# Side-chain changes in a minibinder against inositol-1-monophosphatase

The target was inositol-1-monophosphatase from Burkholderiales.

Target sequence: MTDLATQARDFAKVLALEAAQMIQQTGAQPPEVEFKSAGDWCSALDRSIEEHLKTRIAERYPDHGFLGEESAKTQVSGGLLWVIDPIDGSMNFLRGYPQYSVSIALLSDGEPIAACIVDPCRQEVFSAALNHGATLNGKPLHVAGTDHLQLAVAATVFPKPRAASLPEYLIQFARTVATVSGVRRAGSMALELAYLAAGRVDVFWSHDMGSWDAAAGVLLIREAGGHILTLDGLVWHESRRIAAAAPQLANMWFQLLVSESP

Starting binder sequence: GLTEEEKEEREERRERLEEKLELLEEMLEIIDEEIEEAEEELEEDDDEEDEEYLERLKKVKKEVKKIIKKLEKELEEEEEEEEEEQ

Computed backbone of the complex, before any changes:
């Protein structure tokens, strides 16, 4: 298992860099004559990257499953599943706002054992392997040592307008703004989680995220000494209320988020 | 009197409070827009879940206003302490 985790991490880094290069070579703007909208072009690029990565994974690990938009059903014996988000932060990508990433994880029986998140804009490679720590461009990562919420920087992803949970989220946001030092909402969930693992932010929360989209960030944070929390009593990949925190803030952060709601 | 370092710390706290108030006021604008949209939808299709959603938004608005009022009091107290020490 530990051999697989480090081998898979190293392979995930290769894959993520290949995907990042495809993103950089193609750019955010569609060819003038081939697509009706930038959104259609982004979807085509997503599918192209996904197909490339699927092929590469099948060549190297033919017994592993693959989770993309079309492949979730290919779980094989051993419970090994690759989870890919080719462009996390696609709205930012389409607008040329330089905050988007490639996210790759290998899961064993539903828990991540290898992860890589690449920021192609800043050339930052975040990676982790179970029980081998987390790194940024080869240097060890640790979550921040922040120990009071008043000093913390929070990160978040907004739910969609009219989401059923919006009232709950808004009071959590207001409490967070009133309590912490600052809030970041940069538009790439994978990078927000990687930044927590790197100590650039201290706490995180979100509503109604795709259950597997957080997998790479979960491993990065855990291997960097942080805590993954859920506010609804479910495991992280089933939860609709995922949060994360530096270790000394975890209890205070949980209590702030779950305090009596209207 | 205050030292120059103490004056700078007070100014940073004041600026942080003002920034928080600005964000919360923007949040109230978003909440008001959501309330208007929910009210329009209820005029077209009376639905029990939409009525609960609207009521929860109104409660959130009240709670956000209470948070704003608390921060405004903190800012007011900071300014009063500054004036008394001069």
């Amino acid at each position: 298992m530990t051999d697989l985790a480090t081998q898979a991490r190293d392979f995930a880094k290769v894959l993520a860099l290949e995907a990042a290069q495809m993103i950089q070579q193609t750019g955010a703007q569609p060819p003038e004559v081939e697509f009706k909208s930038a959104g259609d072009w982004c979807s085509a690029l997503d599918r192209s990257i996904e197909e490339h990565l699927k092929t590469r994974i099948a060549e190297r690990y033919p017994d592993h499953g693959f989770l993309g938009e079309e492949s979730a059903k290919t779980q094989v014996s051993g419970g090994l599943l690759w989870v890919i988000d080719p462009i996390d932060g696609s709205m930012n990508f389409l607008r040329g706002y330089p905050q988007y990433s490639v996210s790759i994880a290998l899961l064993s029986d539903g828990e991540p054992i290898a992860a890589c998140i690449v920021d192609p804009c800043r050339q930052e490679v975040f990676s982790a392997a179970l029980n081998h720590g987390a790194t940024l461009n080869g240097k060890p990562l640790h979550v921040a040592g922040t120990d009071h919420l008043q000093l913390a920087v929070a990160a978040t992803v907004f739910p969609k307008p009219r989401a059923a949970s919006l009232p709950e989220y808004l009071i959590q946001f207001a409490r967070t703004v009133a309590t912490v030092s600052g809030v970041r909402r940069a538009g790439s969930m994978a990078l927000e989680l990687a930044y927590l693992a790197a100590g650039r932010v201290d706490v995180f929360w979100s509503h109604d995220m795709g259950s597997w989209d957080a997998a790479a960030g979960v491993l990065l944070i855990r291997e960097a000494g942080g805590h993954i929390l859920t506010l609804d009593g479910l495991v992280w990949h089933e939860s609709r209320r995922i949060a994360a925190a530096a270790p000394q803030l975890a209890n205070m952060w949980f209590q702030l988020l779950v305090s009596e709601s209207p | 009197g205050l030292t120059e370092e103490e004056k700078e710390e007070r100014e940073e706290r004041r600026e942080r409070l003002e920034e928080k108030l600005e964000l919360l006021e923007e949040m109230l604008e978003i909440i008001d827009e959501e309330i208007e949209e929910a009210e329009e939808e209820l005029e077209e299709d009376d639905d029990e879940e939409d009525e609960e959603y609207l009521e929860r938004l109104k409660k959130v608005k009240k709670e956000v206003k209470k948070i704003i009022k608390k921060l405004e009091k903190e800012l007011e107290e900071e300014e009063e302490e500054e004036e008394e020490e001069q």

All structures were predicted and all binding outcomes inferred from them; nothing was measured.

## Contacts along the target helix

Round 1 assessed p.Leu23Phe, and predicted binding was far weaker than that of the starting design. Leu23, on the binder's first helix, had rested against target Val177. With phenylalanine there, the binder could not be placed reliably, so no new contacts could be read. The rigid ring may have been too large for a space suited to an aliphatic side chain. Leucine was retained.

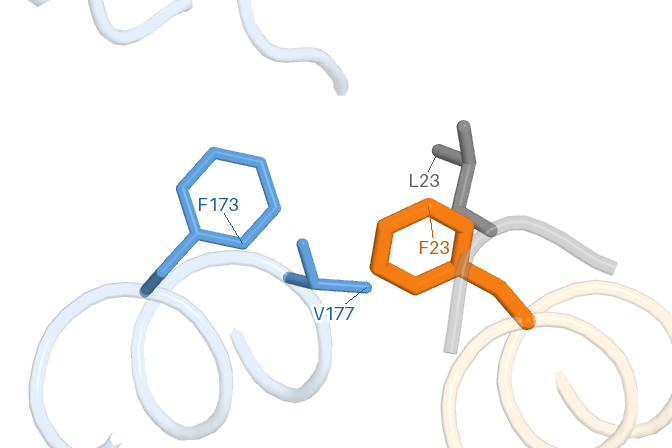
The p.Leu23Phe change is shown near target Phe173 and Val177, with the old side chain gray, the new one orange and target residues blue. Each close-up shows one of several predicted models, with close polar atoms joined by dashes; the text follows the consensus of the predictions, so the two can differ.

In round 2, p.Tyr53Lys underperformed the starting design by a wide predicted margin. Tyr53, on the binder's second helix, had lain against target Pro167, whereas the lysine variant gave no dependable model of the complex. Aromatic rings pair well with proline, and a flexible, charged chain was probably a poor substitute. The change was dropped.

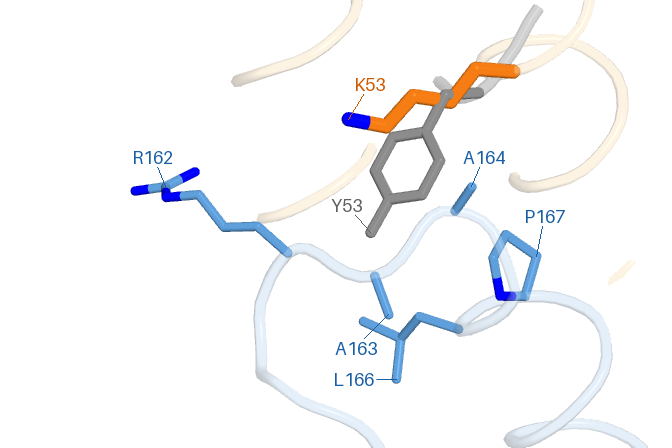
The p.Tyr53Lys change is shown with target Arg162, Ala163, Ala164, Leu166 and Pro167.

With p.Ile67Val in place in round 3, predicted binding fell sharply. Ile67, on the binder's second helix, had touched target Ala174, and the variant's position on the target was uncertain. Because alanine offers only a methyl group, its partner must supply most of the reach, and valine, one carbon smaller than isoleucine, may have fallen short. Isoleucine stayed.

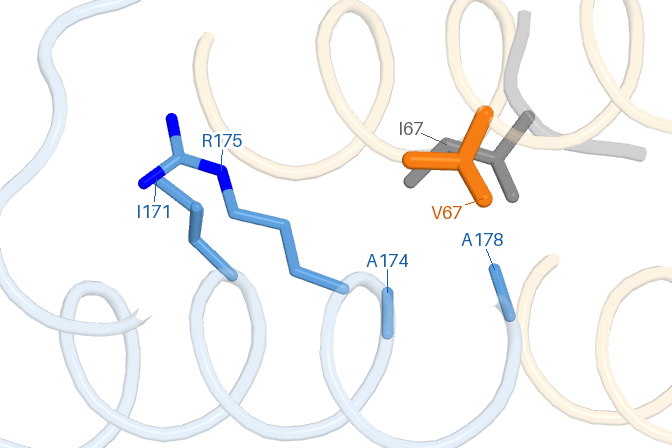
The p.Ile67Val change appears beside target Ile171, Ala174, Arg175 and Ala178.

Round 4 examined p.Lys20Met, whose computed binding was much weaker than that of the starting design. Lys20, on the binder's first helix, had both leaned on target Val177 and hydrogen-bonded to the backbone of target Val180. No trustworthy arrangement emerged for the variant. Methionine can mimic lysine's nonpolar stem but cannot donate that hydrogen bond, a plausible reason for the loss. The starting sequence remained the working design.

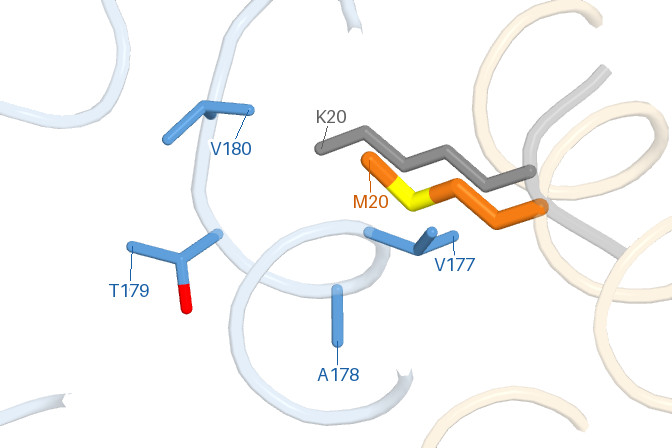
The p.Lys20Met change is drawn with target Val177, Ala178, Thr179 and Val180.

In round 5, p.Met27Leu far outperformed the working design in the prediction. Met27, on the binder's first helix, had contacted target Leu170, Phe173 and Ala174, and leucine kept the last two. Elsewhere, binder Arg56 gained a hydrogen bond to the backbone of target Ala164, and binder Glu63 gained one to target Ser261. Binder Ile31 drew away from target Leu170, while binder Glu34 lost its packing and salt bridge with target Arg162.

Leucine is shorter and less flexible than methionine, and may have let the binder settle better on this nonpolar patch, although the mixed gains and losses did not account for so large an effect. The variant became the working design.

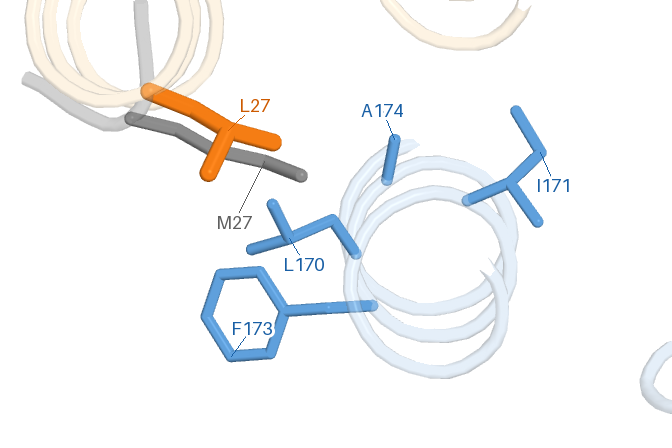
The p.Met27Leu change is shown with target Leu170, Ile171, Phe173 and Ala174.

## The flanking loops and the Pro167 region

With p.Lys59Ala in place in round 6, predicted binding stayed level. Lys59, on the binder's second helix, had touched target Pro262 in the starting complex but had no lasting partner in the working design. Alanine had none either, consistent with a side chain that contributed little. The change was not adopted.

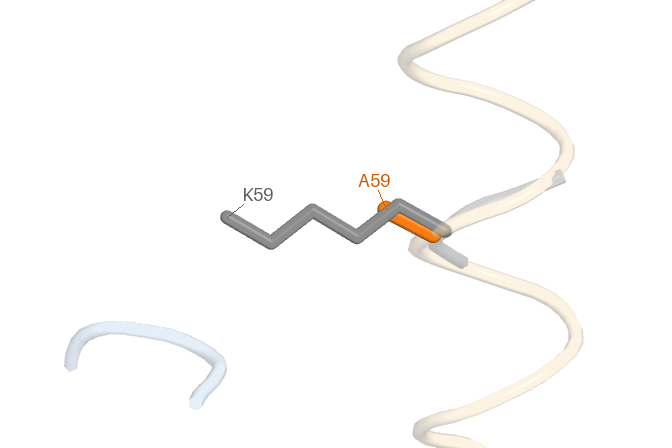
The p.Lys59Ala change is shown with no target residue close enough to draw.

Round 7 assessed the combination of p.Ile31Phe, p.Glu41Leu, p.Tyr53Gln and p.Glu63Gln, and its modelled binding was far weaker than that of the working design. On the binder's first helix, Phe31 pressed against target Leu170, which isoleucine had only grazed, but Leu41 gave up the salt bridge to target Arg162 and scarcely reached it. On the second helix, Gln53 kept contact with target Pro167, added contact with Ala164 and hydrogen-bonded to the Ala163 backbone. Binder Gln63 still met target Ile171 but lost its packing and hydrogen bond with Ser261.

Binder Val64 also gained contact with target Ala174, and binder Lys66 and Ile67 with target Pro262, while binder Arg56 lost its bond to the target backbone. The lost polar interactions may have outweighed the added packing, but no single change could be blamed. The set was discarded.

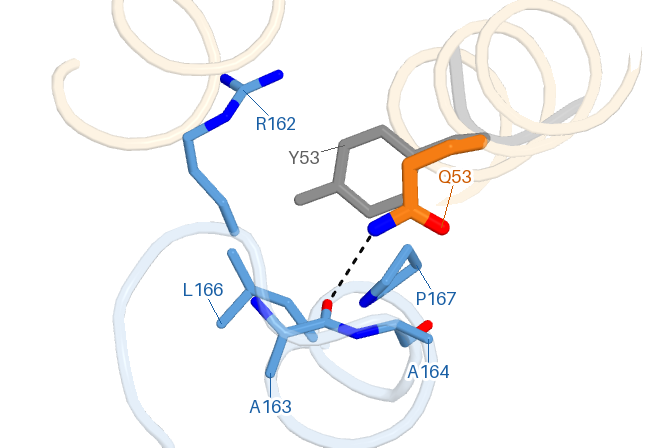
The p.Tyr53Gln change appears with target Arg162, Ala163, Ala164, Leu166 and Pro167.

In round 8, the set p.Leu23Ile, p.Ala38Thr, p.Val60Ala and p.Glu74Asn outperformed the working design in predicted binding. On the binder's first helix, Ile23 preserved the contact with target Val177, and Thr38 hydrogen-bonded to target Arg162 where alanine had made no consistent contact. On the second helix, Ala60 kept valine's contacts with target Pro167 and Ile171 but not Leu170. Binder position 74 did not engage the target before or after.

Binder Ile31 also returned to target Leu170, binder Glu34 recovered its salt bridge with target Arg162, and binder Arg56 formed one with target Glu168. The new hydroxyl and the smaller residue at position 60 may together have allowed a closer fit, though their effects were not separated. All four changes were carried forward.

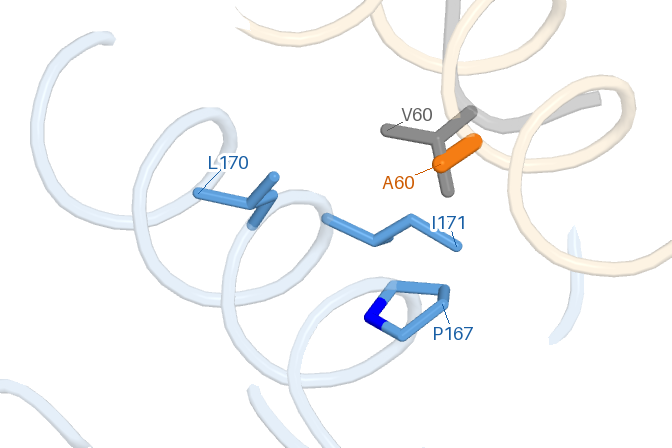
The p.Val60Ala change is drawn beside target Pro167, Leu170 and Ile171.

With p.Lys66Arg in place in round 9, computed binding held about level. Lys66, on the binder's second helix, had hydrogen-bonded to the backbone of target Pro262. Arginine lay against that proline instead, and binder Glu63 gained a salt bridge with target Arg175. Exchanging one long, positive side chain for another apparently traded interactions of similar worth. Lysine was kept.

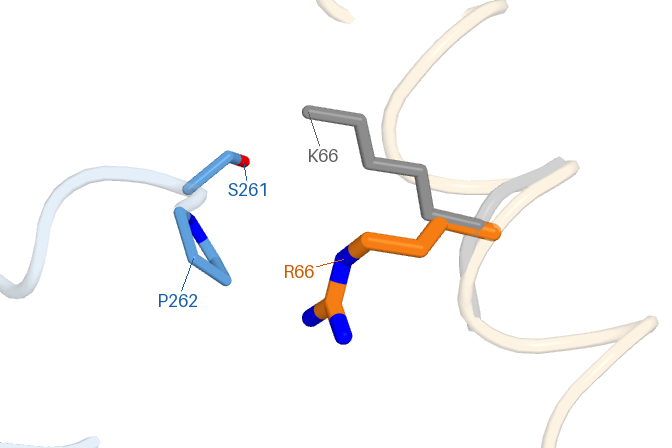
The p.Lys66Arg change is shown near target Ser261 and Pro262.

## The nonpolar centre

Round 10 examined p.Leu27Phe, p.Tyr53Val, p.Val64Ala and p.Ile67Glu together, and predicted binding was far weaker than that of the working design. Binder Leu27, Val64 and Ile67 had converged on target Ala174, with Leu27 also reaching target Leu170 and Ile67 target Arg175. Binder Tyr53 had covered target Ala164 and Pro167. The variant could not be positioned with any certainty. Shrinking two packing residues, enlarging another and bringing a charge to a nonpolar patch could each have contributed. None of the changes was kept.

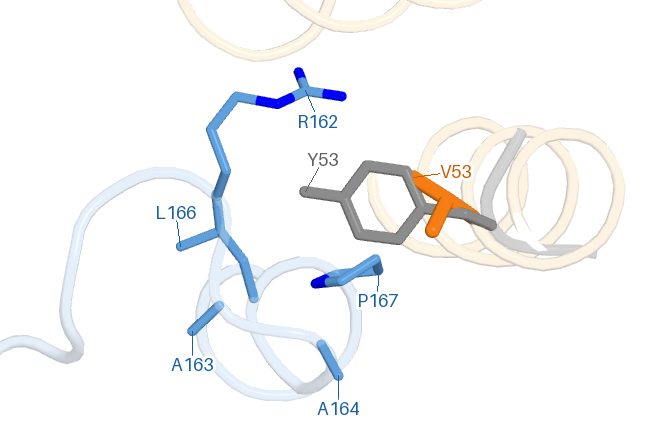
The p.Tyr53Val change, overlaid on the earlier design's pose, is shown with target Arg162, Ala163, Ala164, Leu166 and Pro167.

In round 11, p.Leu27Phe alone underperformed the working design in the prediction. The ring kept leucine's contacts with target Leu170 and Ala174 and added Phe173, but binder Ile31, one helical turn away, lost its hold on target Leu170. Like methionine earlier, phenylalanine spanned more of the patch yet fared worse than leucine, suggesting that fit mattered more than reach. The decline was smaller than in round 10, so the other changes there had probably added harm. Leucine stayed.

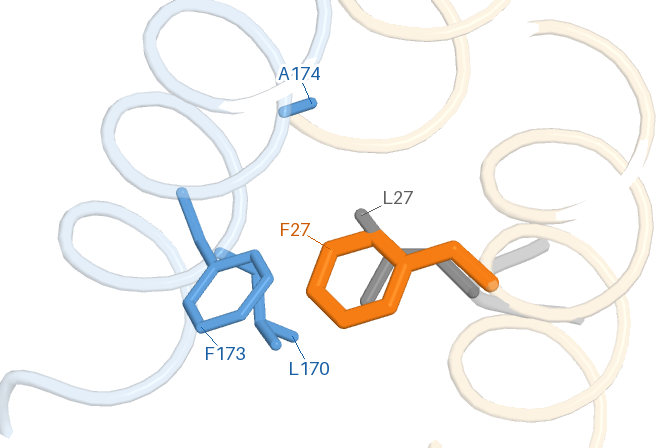
The p.Leu27Phe change appears beside target Leu170, Phe173 and Ala174.

## The charged rim and neighbouring positions

With p.Glu79Gln in place in round 12, predicted binding was essentially unchanged. Neither side chain at this position, near the end of the binder's second helix, made lasting contact with the target, so the charge probably mattered little. The working design was left as it was.

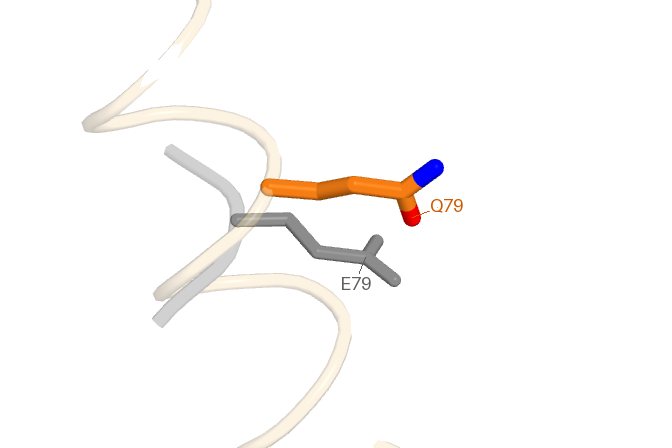
The p.Glu79Gln change is shown without target residues, none being near enough to draw.

Round 13 assessed p.Glu37Ser, and modelled binding was on par with that of the working design. Both glutamate and serine, on the binder's first helix, only brushed target Arg162. Binder Thr38 lost its hydrogen bond to that arginine at no evident cost, which argued against that bond alone explaining the gain in round 8. The change was not retained.

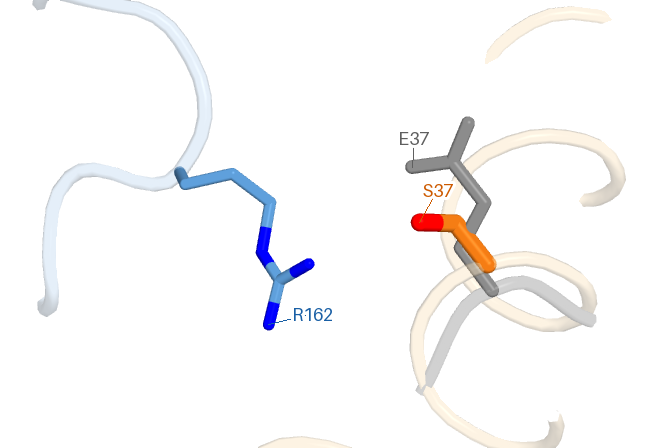
The p.Glu37Ser change is drawn with target Arg162.

In round 14, the set p.Arg56Gly, p.Ile67Leu, p.Glu76Lys and p.Glu79Lys, all on the binder's second helix, roughly matched the working design in predicted binding. Glycine gave up the arginine's hydrogen bond to target Ala164 and salt bridge with Glu168, and hardly reached target Pro167, from which binder Ala60 also separated. Binder Leu67 kept contact with target Ala174 and Arg175 and added Ala178, while binder Glu63 formed a salt bridge with target Arg175. Binder positions 76 and 79 remained unengaged. Gains near position 67 may have offset losses near position 56, but neither change was tested alone. The set was not adopted.

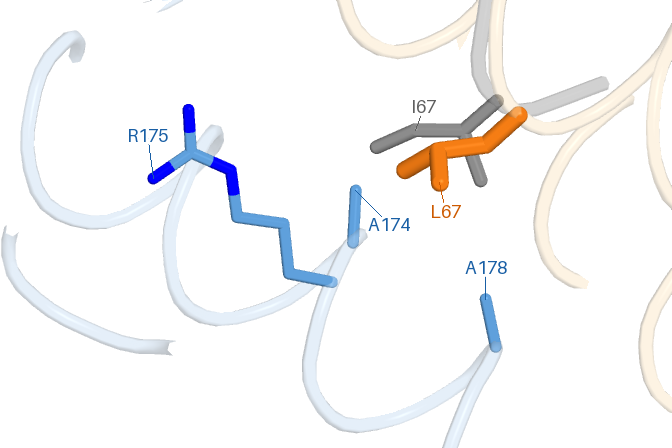
The p.Ile67Leu change is shown with target Ala174, Arg175 and Ala178.

With p.Glu37Arg, p.Tyr53Val, p.Arg56Asn and p.Ala60Tyr in place in round 15, predicted binding fell steeply. Binder Arg37 lay against target Arg162, bringing like charges together. Binder Val53 lost target Ala164 and only skimmed Pro167, and binder Asn56 kept none of the arginine's contacts. Binder Tyr60 added target Ser261 to alanine's contacts with Pro167 and Ile171.

Binder Glu63 gained a salt bridge with target Arg175, but binder Ile31, Thr38 and Ile67 lost their respective contacts with target Leu170, Arg162 and Arg175. Repulsion, a less covered proline and crowding at position 60 were all plausible causes that this round could not distinguish. The set was rejected.

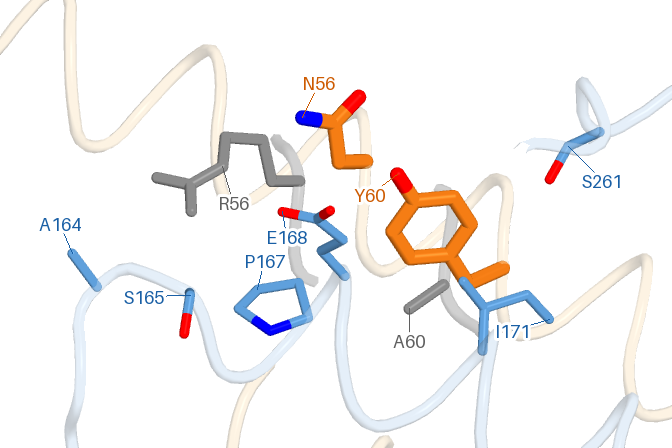
The p.Ala60Tyr and p.Arg56Asn changes appear with target Ala164, Ser165, Pro167, Glu168, Ile171 and Ser261.

## The interface as a whole

The best design was that of round 8, carrying p.Leu23Ile, p.Met27Leu, p.Ala38Thr, p.Val60Ala and p.Glu74Asn. Its interface was modelled with confidence, and its predicted binding was far stronger than that of the starting design.

Final binder sequence: GLTEEEKEEREERRERLEEKLEILEELLEIIDEEIEETEEELEEDDDEEDEEYLERLKKAKKEVKKIIKKLEKNLEEEEEEEEEEQ

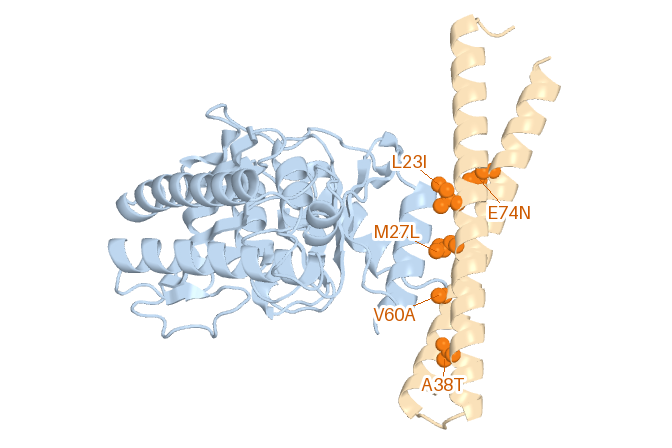
The whole final complex is shown with the target pale blue, the binder pale orange and the side chains that differ from the start as orange spheres.

The predictions favored moderately sized aliphatic side chains along the target helix from Leu170 to Ala178, supplied by binder Ile23, Leu24, Leu27, Ile31, Val64, Ile67 and Leu71. Leucine at binder position 27 was the only gain traced to a single change. Positions 23 and 67 each accommodated leucine or isoleucine, although those exchanges were made only alongside others. Target Pro167 was best served by an aromatic ring at binder position 53, supported by Leu57 and a small residue at position 60.

At the edges, the favored design used binder Lys20 to donate hydrogen bonds to the target backbone at Ala178 and Val180, and met target Arg162 with binder Glu34, Thr38 and Glu41. Binder Arg56, Glu63 and Lys66 added further polar contacts, while positions 59 and 79 tolerated the changes tried. The predictions disfavored phenylalanine at binder positions 23 and 27, methionine at 20, lysine at 53 and valine at 67. Less certainly, because the evidence came from combined changes, they argued against removing the acids at 41 and 63, adding bulk at 60, placing a charge at 67 or setting a positive side chain beside target Arg162.